Design review of a minibinder against ribosomal protein bL9

The starting design was a helical minibinder of 94 residues, modelled lying across strands and neighbouring loops of large ribosomal subunit protein bL9 from unclassified Gammaproteobacteria. All structures and binding effects here were predicted, and experiments might show otherwise.

Target sequence: MKVLLLKKIKNLGDIGKEVSVKSGYARNYLLPKKLALLPNKENIKIIEDKKKELQVAEEALKNEALQIKDKLKEYTISFKAQVQEEDKIFGSITLQNIIERLIQDGFNLEKKNVNLPSGPIKNLGTFAVNISLHSDVSVDISVVVEKEETVTS

Starting binder: SVLLDKIARAIARSGGNLSRRERRRMIRRLRRLIRRLRKQVVKLEGQITQKRQMIRDGEGDEDRLRRLVRFYRRYIRMLNREIRQARRLIRRLR

A model of the two together, with the target as the first chain:
């Protein structure tokens, strides 16, 4: 039995694909759950309209992500920290601290968007962070940890 | 890196007139940096292995995982470059 998929289904195909499945699977699961449609002229148009709608929405999300990426390319996070010994800092700079700074600076990001490969930063230096803005859009930024100056003459 | 730049400038400005005490201190700092960077590389390699296993198991978003692996590899290349620079400076200080 042939059906047109309304959604991406793992191991079966993407939206709009015509697949051949067992009649019981189609009649008792795919069709009643609105996961597929029978391949007729009206349903083909429904699928094409749905694909166009999803494509427009996805392109809008991607364009928004590209604008954010352009802003982040010129952005560097700087933290000042007190030094415990040599280049080791008191405490650490965590992923949460980085996210809070990003939000403070106007970037609305969550933990799932940000990857800090070092884990909590415990030393002075420059550290790389990857920010995923969209499935096709990401950017690397730098986190700079510098010594907080305590002046003694 | 800031430490590497500072030491390279100090060597250049001194014309080889750094005291043995100063050279030994700089070498210790560079060796400590190398150790820290190597630990970071090992951790990143472990994360690459983990992400590749997740891809094989079908766990998570494969495209996102592959992008993370590429990012980790770029970062490892940068760390290895810094390690090589640190080793070069140690040879100059000896």
């Amino acid at each position: 039995m042939k059906v047109l998929l309304l959604k991406k289904i793992k191991n079966l195909g993407d939206i709009g694909k015509e697949v051949s499945v067992k009649s019981g699977y189609a009649r008792n699961y795919l069709l009643p759950k609105k996961l597929a449609l029978l391949p007729n002229k009206e349903n083909i148009k429904i699928i094409e309209d749905k694909k166009k709608e999803l494509q427009v929405a996805e392109e809008a999300l991607k364009n928004e992500a590209l604008q954010i990426k352009d802003k982040l390319k010129e952005y560097t996070i700087s933290f000042k920290a007190q030094v415990q010994e040599e280049d080791k800092i008191f405490g650490s700079i965590t992923l949460q601290n980085i996210i809070e700074r990003l939000i403070q600076d106007g970037f609305n990001l969550e933990k799932k968007n940000v990857n800090l490969p070092s884990g909590p930063i415990k030393n002075l230096g420059t550290f790389a962070v990857n920010i995923s803005l969209h499935s096709d859009v990401s950017v690397d930024i730098s986190v700079v940890v510098e010594k907080e100056e305590t002046v003694t003459s | 890196s800031v430490l590497l730049d500072k030491i390279a400038r100090a060597i250049a400005r001194s014309g080889g007139n750094l005291s043995r005490r100063e050279r030994r201190r700089m070498i210790r700092r560079l060796r400590r940096l190398i150790r820290r960077l190597r630990k970071q590389v090992v951790k990143l390699e472990g994360q690459i292995t983990q992400k590749r296993q997740m891809i094989r198991d079908g766990e998570g978003d494969e495209d996102r995982l592959r992008r993370l692996v590429r990012f980790y590899r770029r970062y490892i290349r940068m760390l290895n470059r810094e390690i090589r620079q640190a080793r070069r400076l140690i040879r100059r200080l000896r």

On binder helix 2, Arg32 and Arg36 formed salt bridges with an acidic loop, at target Glu86 and Asp87 respectively. Binder Leu44, with Phe71, Tyr72 and Tyr75 of helix 3, gathered around target Pro117. Phe71 also spread over the target's strands, where binder Arg74 paired with target Asp140. Below, residues belong to the binder unless marked as the target's.

1. Arg32His+Arg36Lys+Leu68Val was predicted to impair binding relative to the starting design, the first incumbent. The arginines had held the acidic loop, and Leu68 had rested on target Asn115. The variant could not be placed reliably; shorter reach and histidine's mostly neutral charge may have contributed.

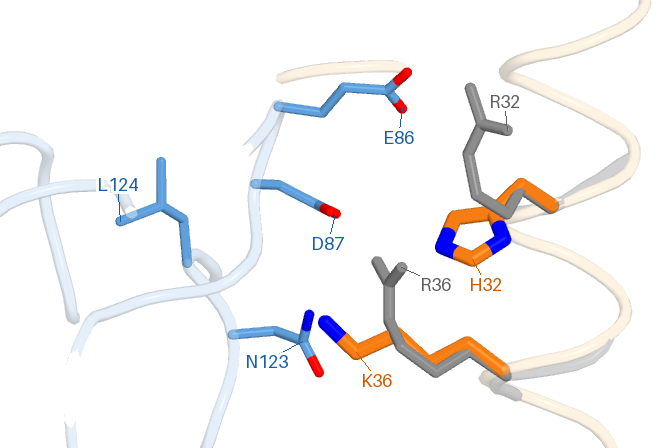
Arg32His+Arg36Lys laid onto the earlier pose, with old side chains in gray, new ones in orange and target Glu86, Asp87, Asn123 and Leu124 in blue. Dashes in these pictures mark polar contacts in a single prediction; only those that persist from model to model count as bonds in the text.

2. Arg32Leu+Arg36Met also impaired predicted binding and left the pose uncertain. Neither hydrophobic side chain could form a salt bridge with target Glu86 or Asp87, which suggested that this loop needed positive charge opposite it.

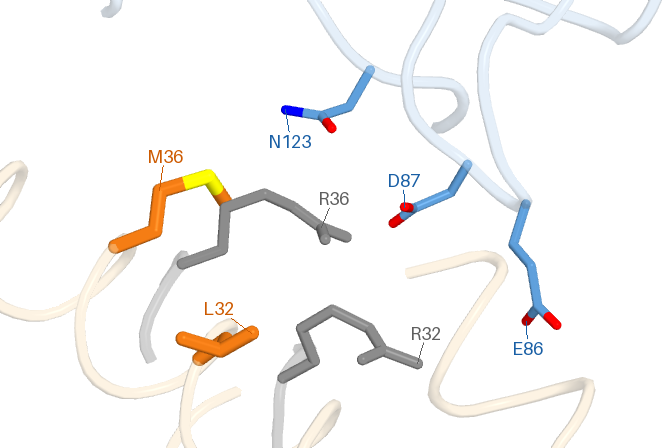
Arg32Leu+Arg36Met beside target Glu86, Asp87 and Asn123.

3. Lys43Arg left predicted binding about the same and was not kept. A hydrogen bond to the backbone of target Ser118 gave way to one with the backbone of target Pro117, apparently an even exchange.

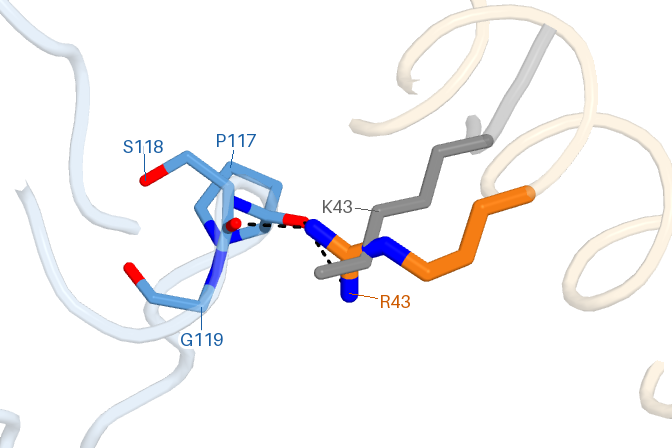
Lys43Arg beside target Pro117, Ser118 and Gly119.

4. Val41Ile was predicted to improve binding and became the incumbent. Neither side chain at this helix 2 position touched the target consistently, so the contacts did not explain the gain. The larger isoleucine may have improved packing within the binder.

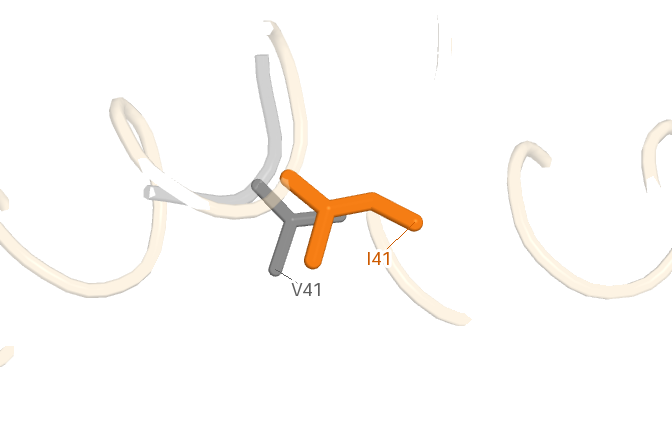
Val41Ile, with no target residue near enough to draw.

5. With Arg32Leu+Tyr75Leu, predicted binding was severely impaired, and no dependable pose emerged. In the incumbent, Arg32 had paired with target Glu86, while Tyr75 had lain against target Pro117, Phe127 and Ala128 and hydrogen-bonded to the Ala128 backbone. Leucine side chains could supply neither polar interaction, and either loss might have mattered.

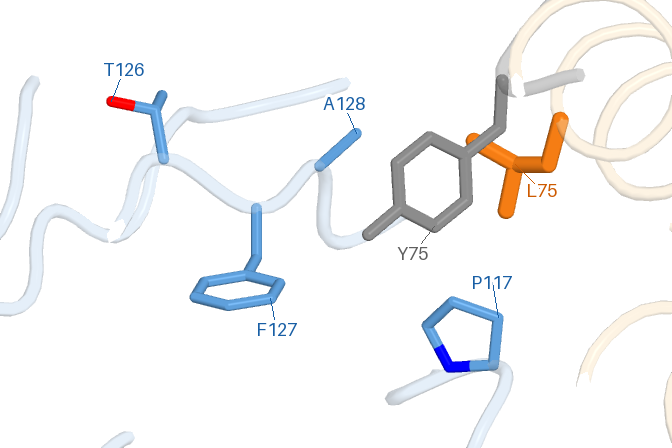
Tyr75Leu among target Pro117, Thr126, Phe127 and Ala128.

6. Lys43Met+Leu68Asn improved predicted binding, and both replacements were carried forward. Lys43 had no lasting contact in the incumbent, whereas methionine settled against target Pro117 and Ser118. Asn68 turned a packing contact with target Asn115 into a hydrogen bond, and Phe71 also reached that residue. A nonpolar chain beside proline and an amide facing an amide were both plausible gains, but their shares could not be separated.

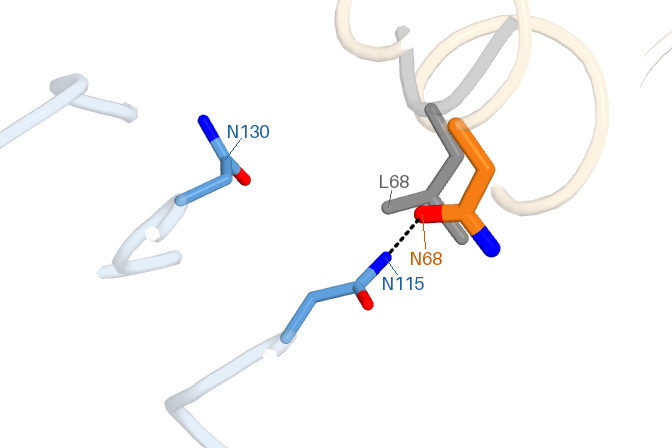
Leu68Asn near target Asn115 and Asn130.

7. Leu3Val+Asp5Asn+Lys6Leu, all on helix 1, was predicted to improve binding and took over as incumbent. Val3 touched target Asp87, where leucine had made no steady contact, and Val2 gained target Gly125. Positions 5 and 6 stayed unengaged, while Arg32 lost its packing against target Glu86 and Met43 against target Pro117. Closer seating of helix 1 may have outweighed those losses.

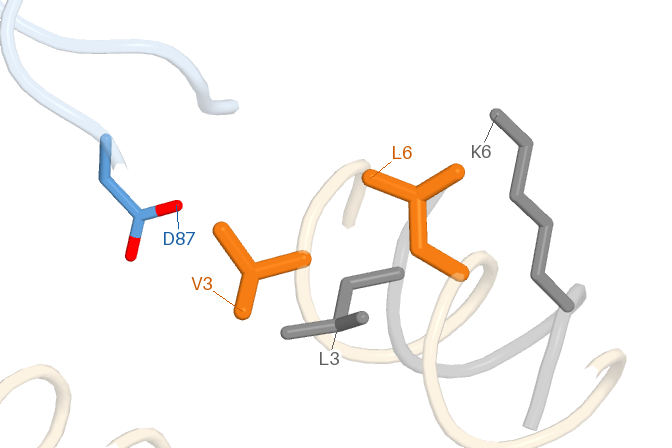
Leu3Val+Lys6Leu with target Asp87.

8. Arg29Lys+Arg74Phe greatly impaired binding in the prediction, which gave no trustworthy placement. Arg29 had formed salt bridges with target Glu86 and Asp87, and Arg74 with target Asp140. Phenylalanine removed a charge, while lysine kept one but lacked arginine's broad hydrogen-bonding head; either could have weakened the attachment.

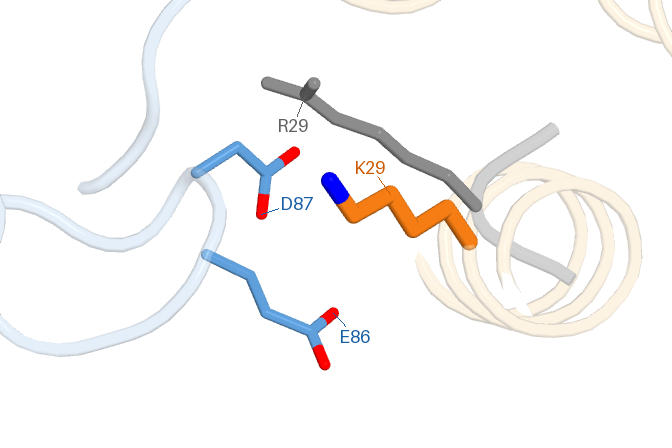
Arg29Lys facing target Glu86 and Asp87.

9. Val2Leu+Phe71Asp+Met78Trp was predicted to impair binding sharply, and its pose was unresolved. Val2 had touched target Gly125 and Glu146, and Met78 had only grazed the strands, but Phe71 had covered a broad patch including target Pro117, Ala128 and Asp140. Exchanging that ring for a negative charge near another acid was a likely cause, although the two bulkier replacements could also have interfered.

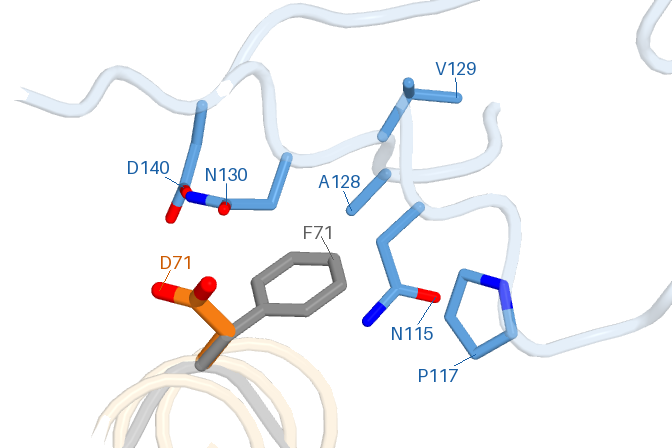
Phe71Asp laid onto the earlier pose, among target Asn115, Pro117, Ala128, Val129, Asn130 and Asp140.

10. Gln85Glu made no appreciable difference to predicted binding, so the incumbent stood. This helix 3 position had no stable target contact before or after, and new packing of Arg29 against target Asp87 brought no evident benefit.

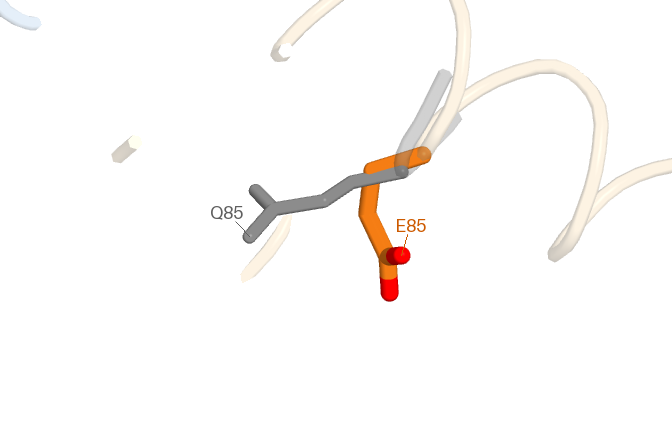
Gln85Glu, with no target residue within drawing range.

11. For Leu44His+Tyr75His, the prediction was strongly impaired binding, with no reliable pose. Both original residues had pressed against target Pro117, and Tyr75 also against target Phe127 and Ala128. The more polar histidines probably suited this nonpolar patch poorly.

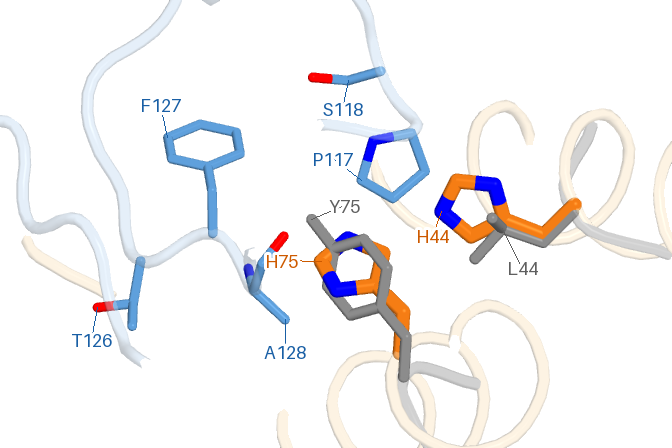
Leu44His+Tyr75His laid onto the earlier pose, near target Pro117, Ser118, Phe127 and Ala128.

12. Phe71Gly+Arg74Lys was predicted to impair binding heavily, leaving the binder's position in doubt. Glycine removed the ring spanning target Pro117 and the strands, and may have loosened helix 3. Whether lysine alone could have maintained the salt bridge to target Asp140 remained unknown.

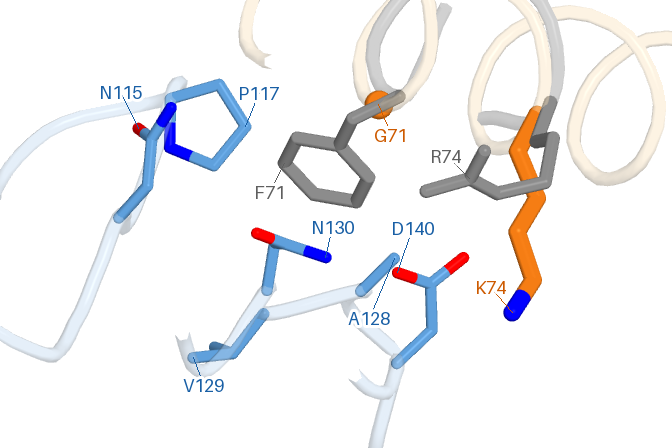
Phe71Gly+Arg74Lys laid onto the earlier pose, near target Pro117, Ala128, Asn130 and Asp140.

13. Phe71Tyr+Arg74Glu likewise impaired predicted binding severely and yielded no convincing pose. Tyrosine preserved the ring, but glutamate put a negative charge where arginine had paired with target Asp140. Repulsion was a reasonable inference, though a poor fit of the new hydroxyl could not be excluded.

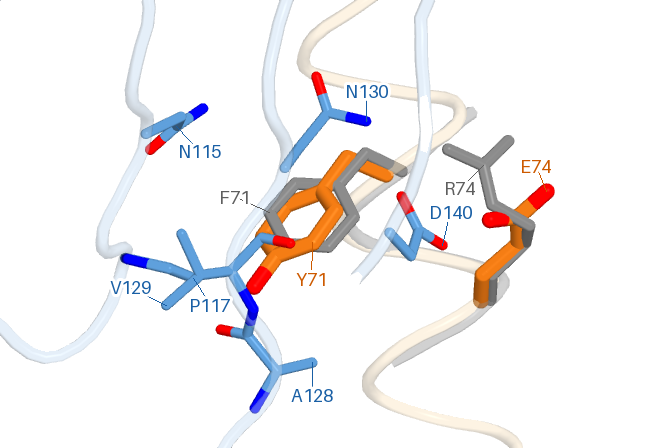
Phe71Tyr+Arg74Glu laid onto the earlier pose, near target Pro117, Ala128, Asn130 and Asp140.

14. Arg64Lys+Arg67Asn was predicted to improve binding, and the pair joined the incumbent. Position 64 gave up a marginal touch on target Lys112. Position 67 traded a hydrogen bond to the backbone of target Ser135 for bonds to target Asn130 and Ser138. The compact amide seemed well matched to these polar strand residues, although it was not tested alone.

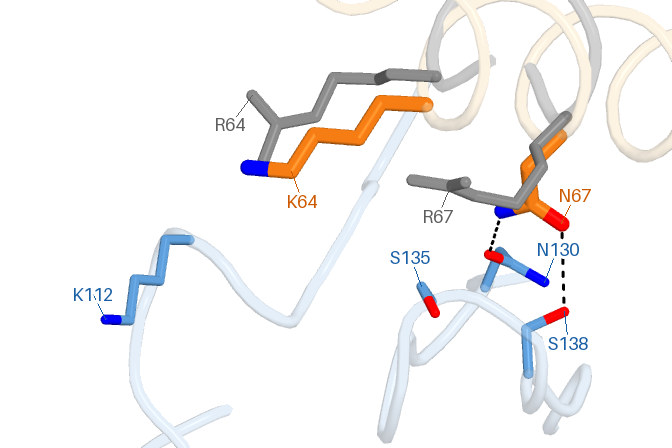
Arg64Lys+Arg67Asn with target Lys112, Asn130, Ser135 and Ser138.

15. Arg29His+Gln40Asn impaired predicted binding by a wide margin. Histidine touched and hydrogen-bonded to target Asp87, but lacked arginine's salt bridge there and its packing against target Glu86. Position 40 lost only a faint contact with target Phe127, so the missing charge seemed the likelier cause.

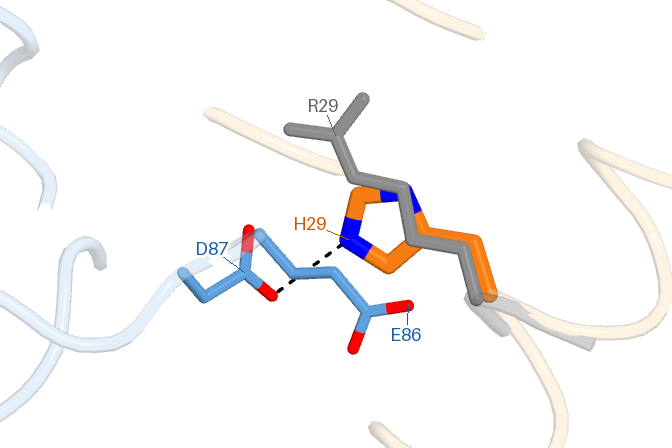
Arg29His beside target Glu86 and Asp87.

16. Gln40Ser+Arg74Tyr was predicted to impair binding greatly, and the variant could not be positioned with confidence. Gln40 had merely brushed target Phe127, whereas Arg74 had offered target Asp140 a charge that tyrosine lacked. Every variant that replaced Arg74 fared much worse, though each carried another replacement too.

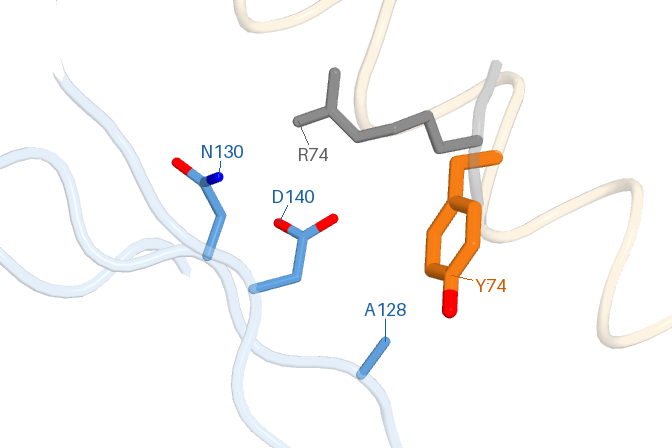
Arg74Tyr near target Ala128, Asn130 and Asp140.

17. Under Val3Thr+Arg36Glu, predicted binding was markedly impaired. Thr3 hydrogen-bonded to target Asp87, where valine had packed, but Glu36 lost arginine's salt bridge to that residue and its contact with target Asn123. Arg29 also lost its salt bridge, and Val2 changed partners. An added acid may have unsettled the whole attachment to the acidic loop.

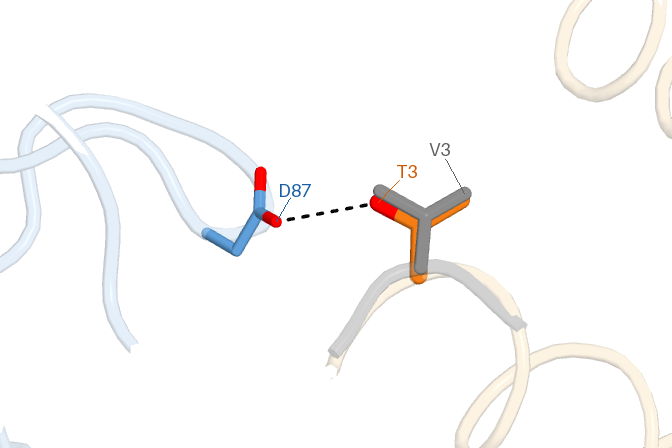
Val3Thr beside target Asp87, with the old binder laid onto the new pose.

18. Met43Ser+Asn68Leu+Tyr75Glu was predicted to impair binding severely. Ser43 lost methionine's contact with target Pro117, and Leu68 packed against target Asn115 without the hydrogen bond. Glu75 still touched target Pro117 but gave up both packing and hydrogen bonding with target Ala128. The binder shifted and Arg29 lost its hold on the acidic loop, suggesting that these central contacts helped align the rest of the interface.

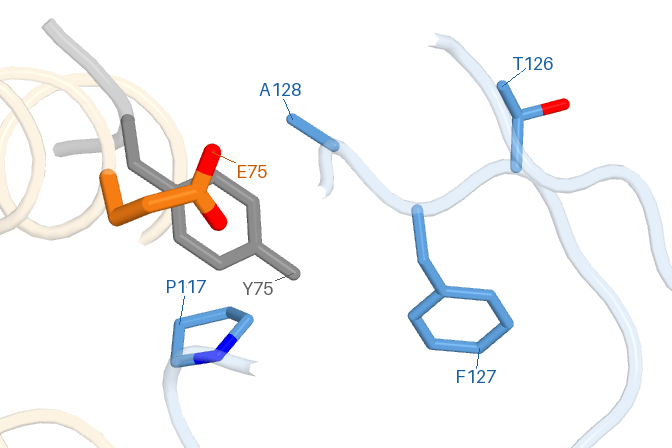
Tyr75Glu among target Pro117, Thr126, Phe127 and Ala128.

The best design was variant 14, carrying Leu3Val+Asp5Asn+Lys6Leu+Val41Ile+Lys43Met+Arg64Lys+Arg67Asn+Leu68Asn. Its predicted binding was far better than that of the starting design, and its interface was modelled with confidence.

Final binder: SVVLNLIARAIARSGGNLSRRERRRMIRRLRRLIRRLRKQIVMLEGQITQKRQMIRDGEGDEDKLRNNVRFYRRYIRMLNREIRQARRLIRRLR

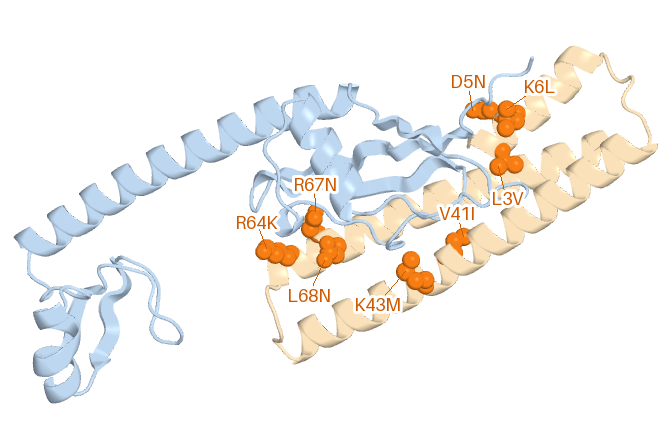
The final complex, with the target in pale blue, the binder in pale orange and side chains that differ from the start as orange spheres.

The predictions favored a nonpolar centre flanked by positive charge. At the centre, Met43, Leu44, Phe71, Tyr72 and Tyr75 surrounded target Pro117, with the rings at 71 and 75 extending onto the strands and Tyr75 bonding to the backbone of target Ala128. On the flanks, arginines at 29, 32 and 36 met target Glu86 and Asp87, and Arg74 met target Asp140. Short amides suited the polar rim, with Asn67 facing target Asn130 and Ser138 and Asn68 facing target Asn115. Small nonpolar residues at 2 and 3 added edge contacts, and isoleucine was preferred to valine at 41 despite having no steady contact.

The predictions disfavored variants that shortened, neutralized or reversed the charge of the salt-bridging arginines, or that put smaller or acidic side chains at 71 and 75. Because those replacements came in combinations, the case for preserving each cluster was firmer than the case for any single residue.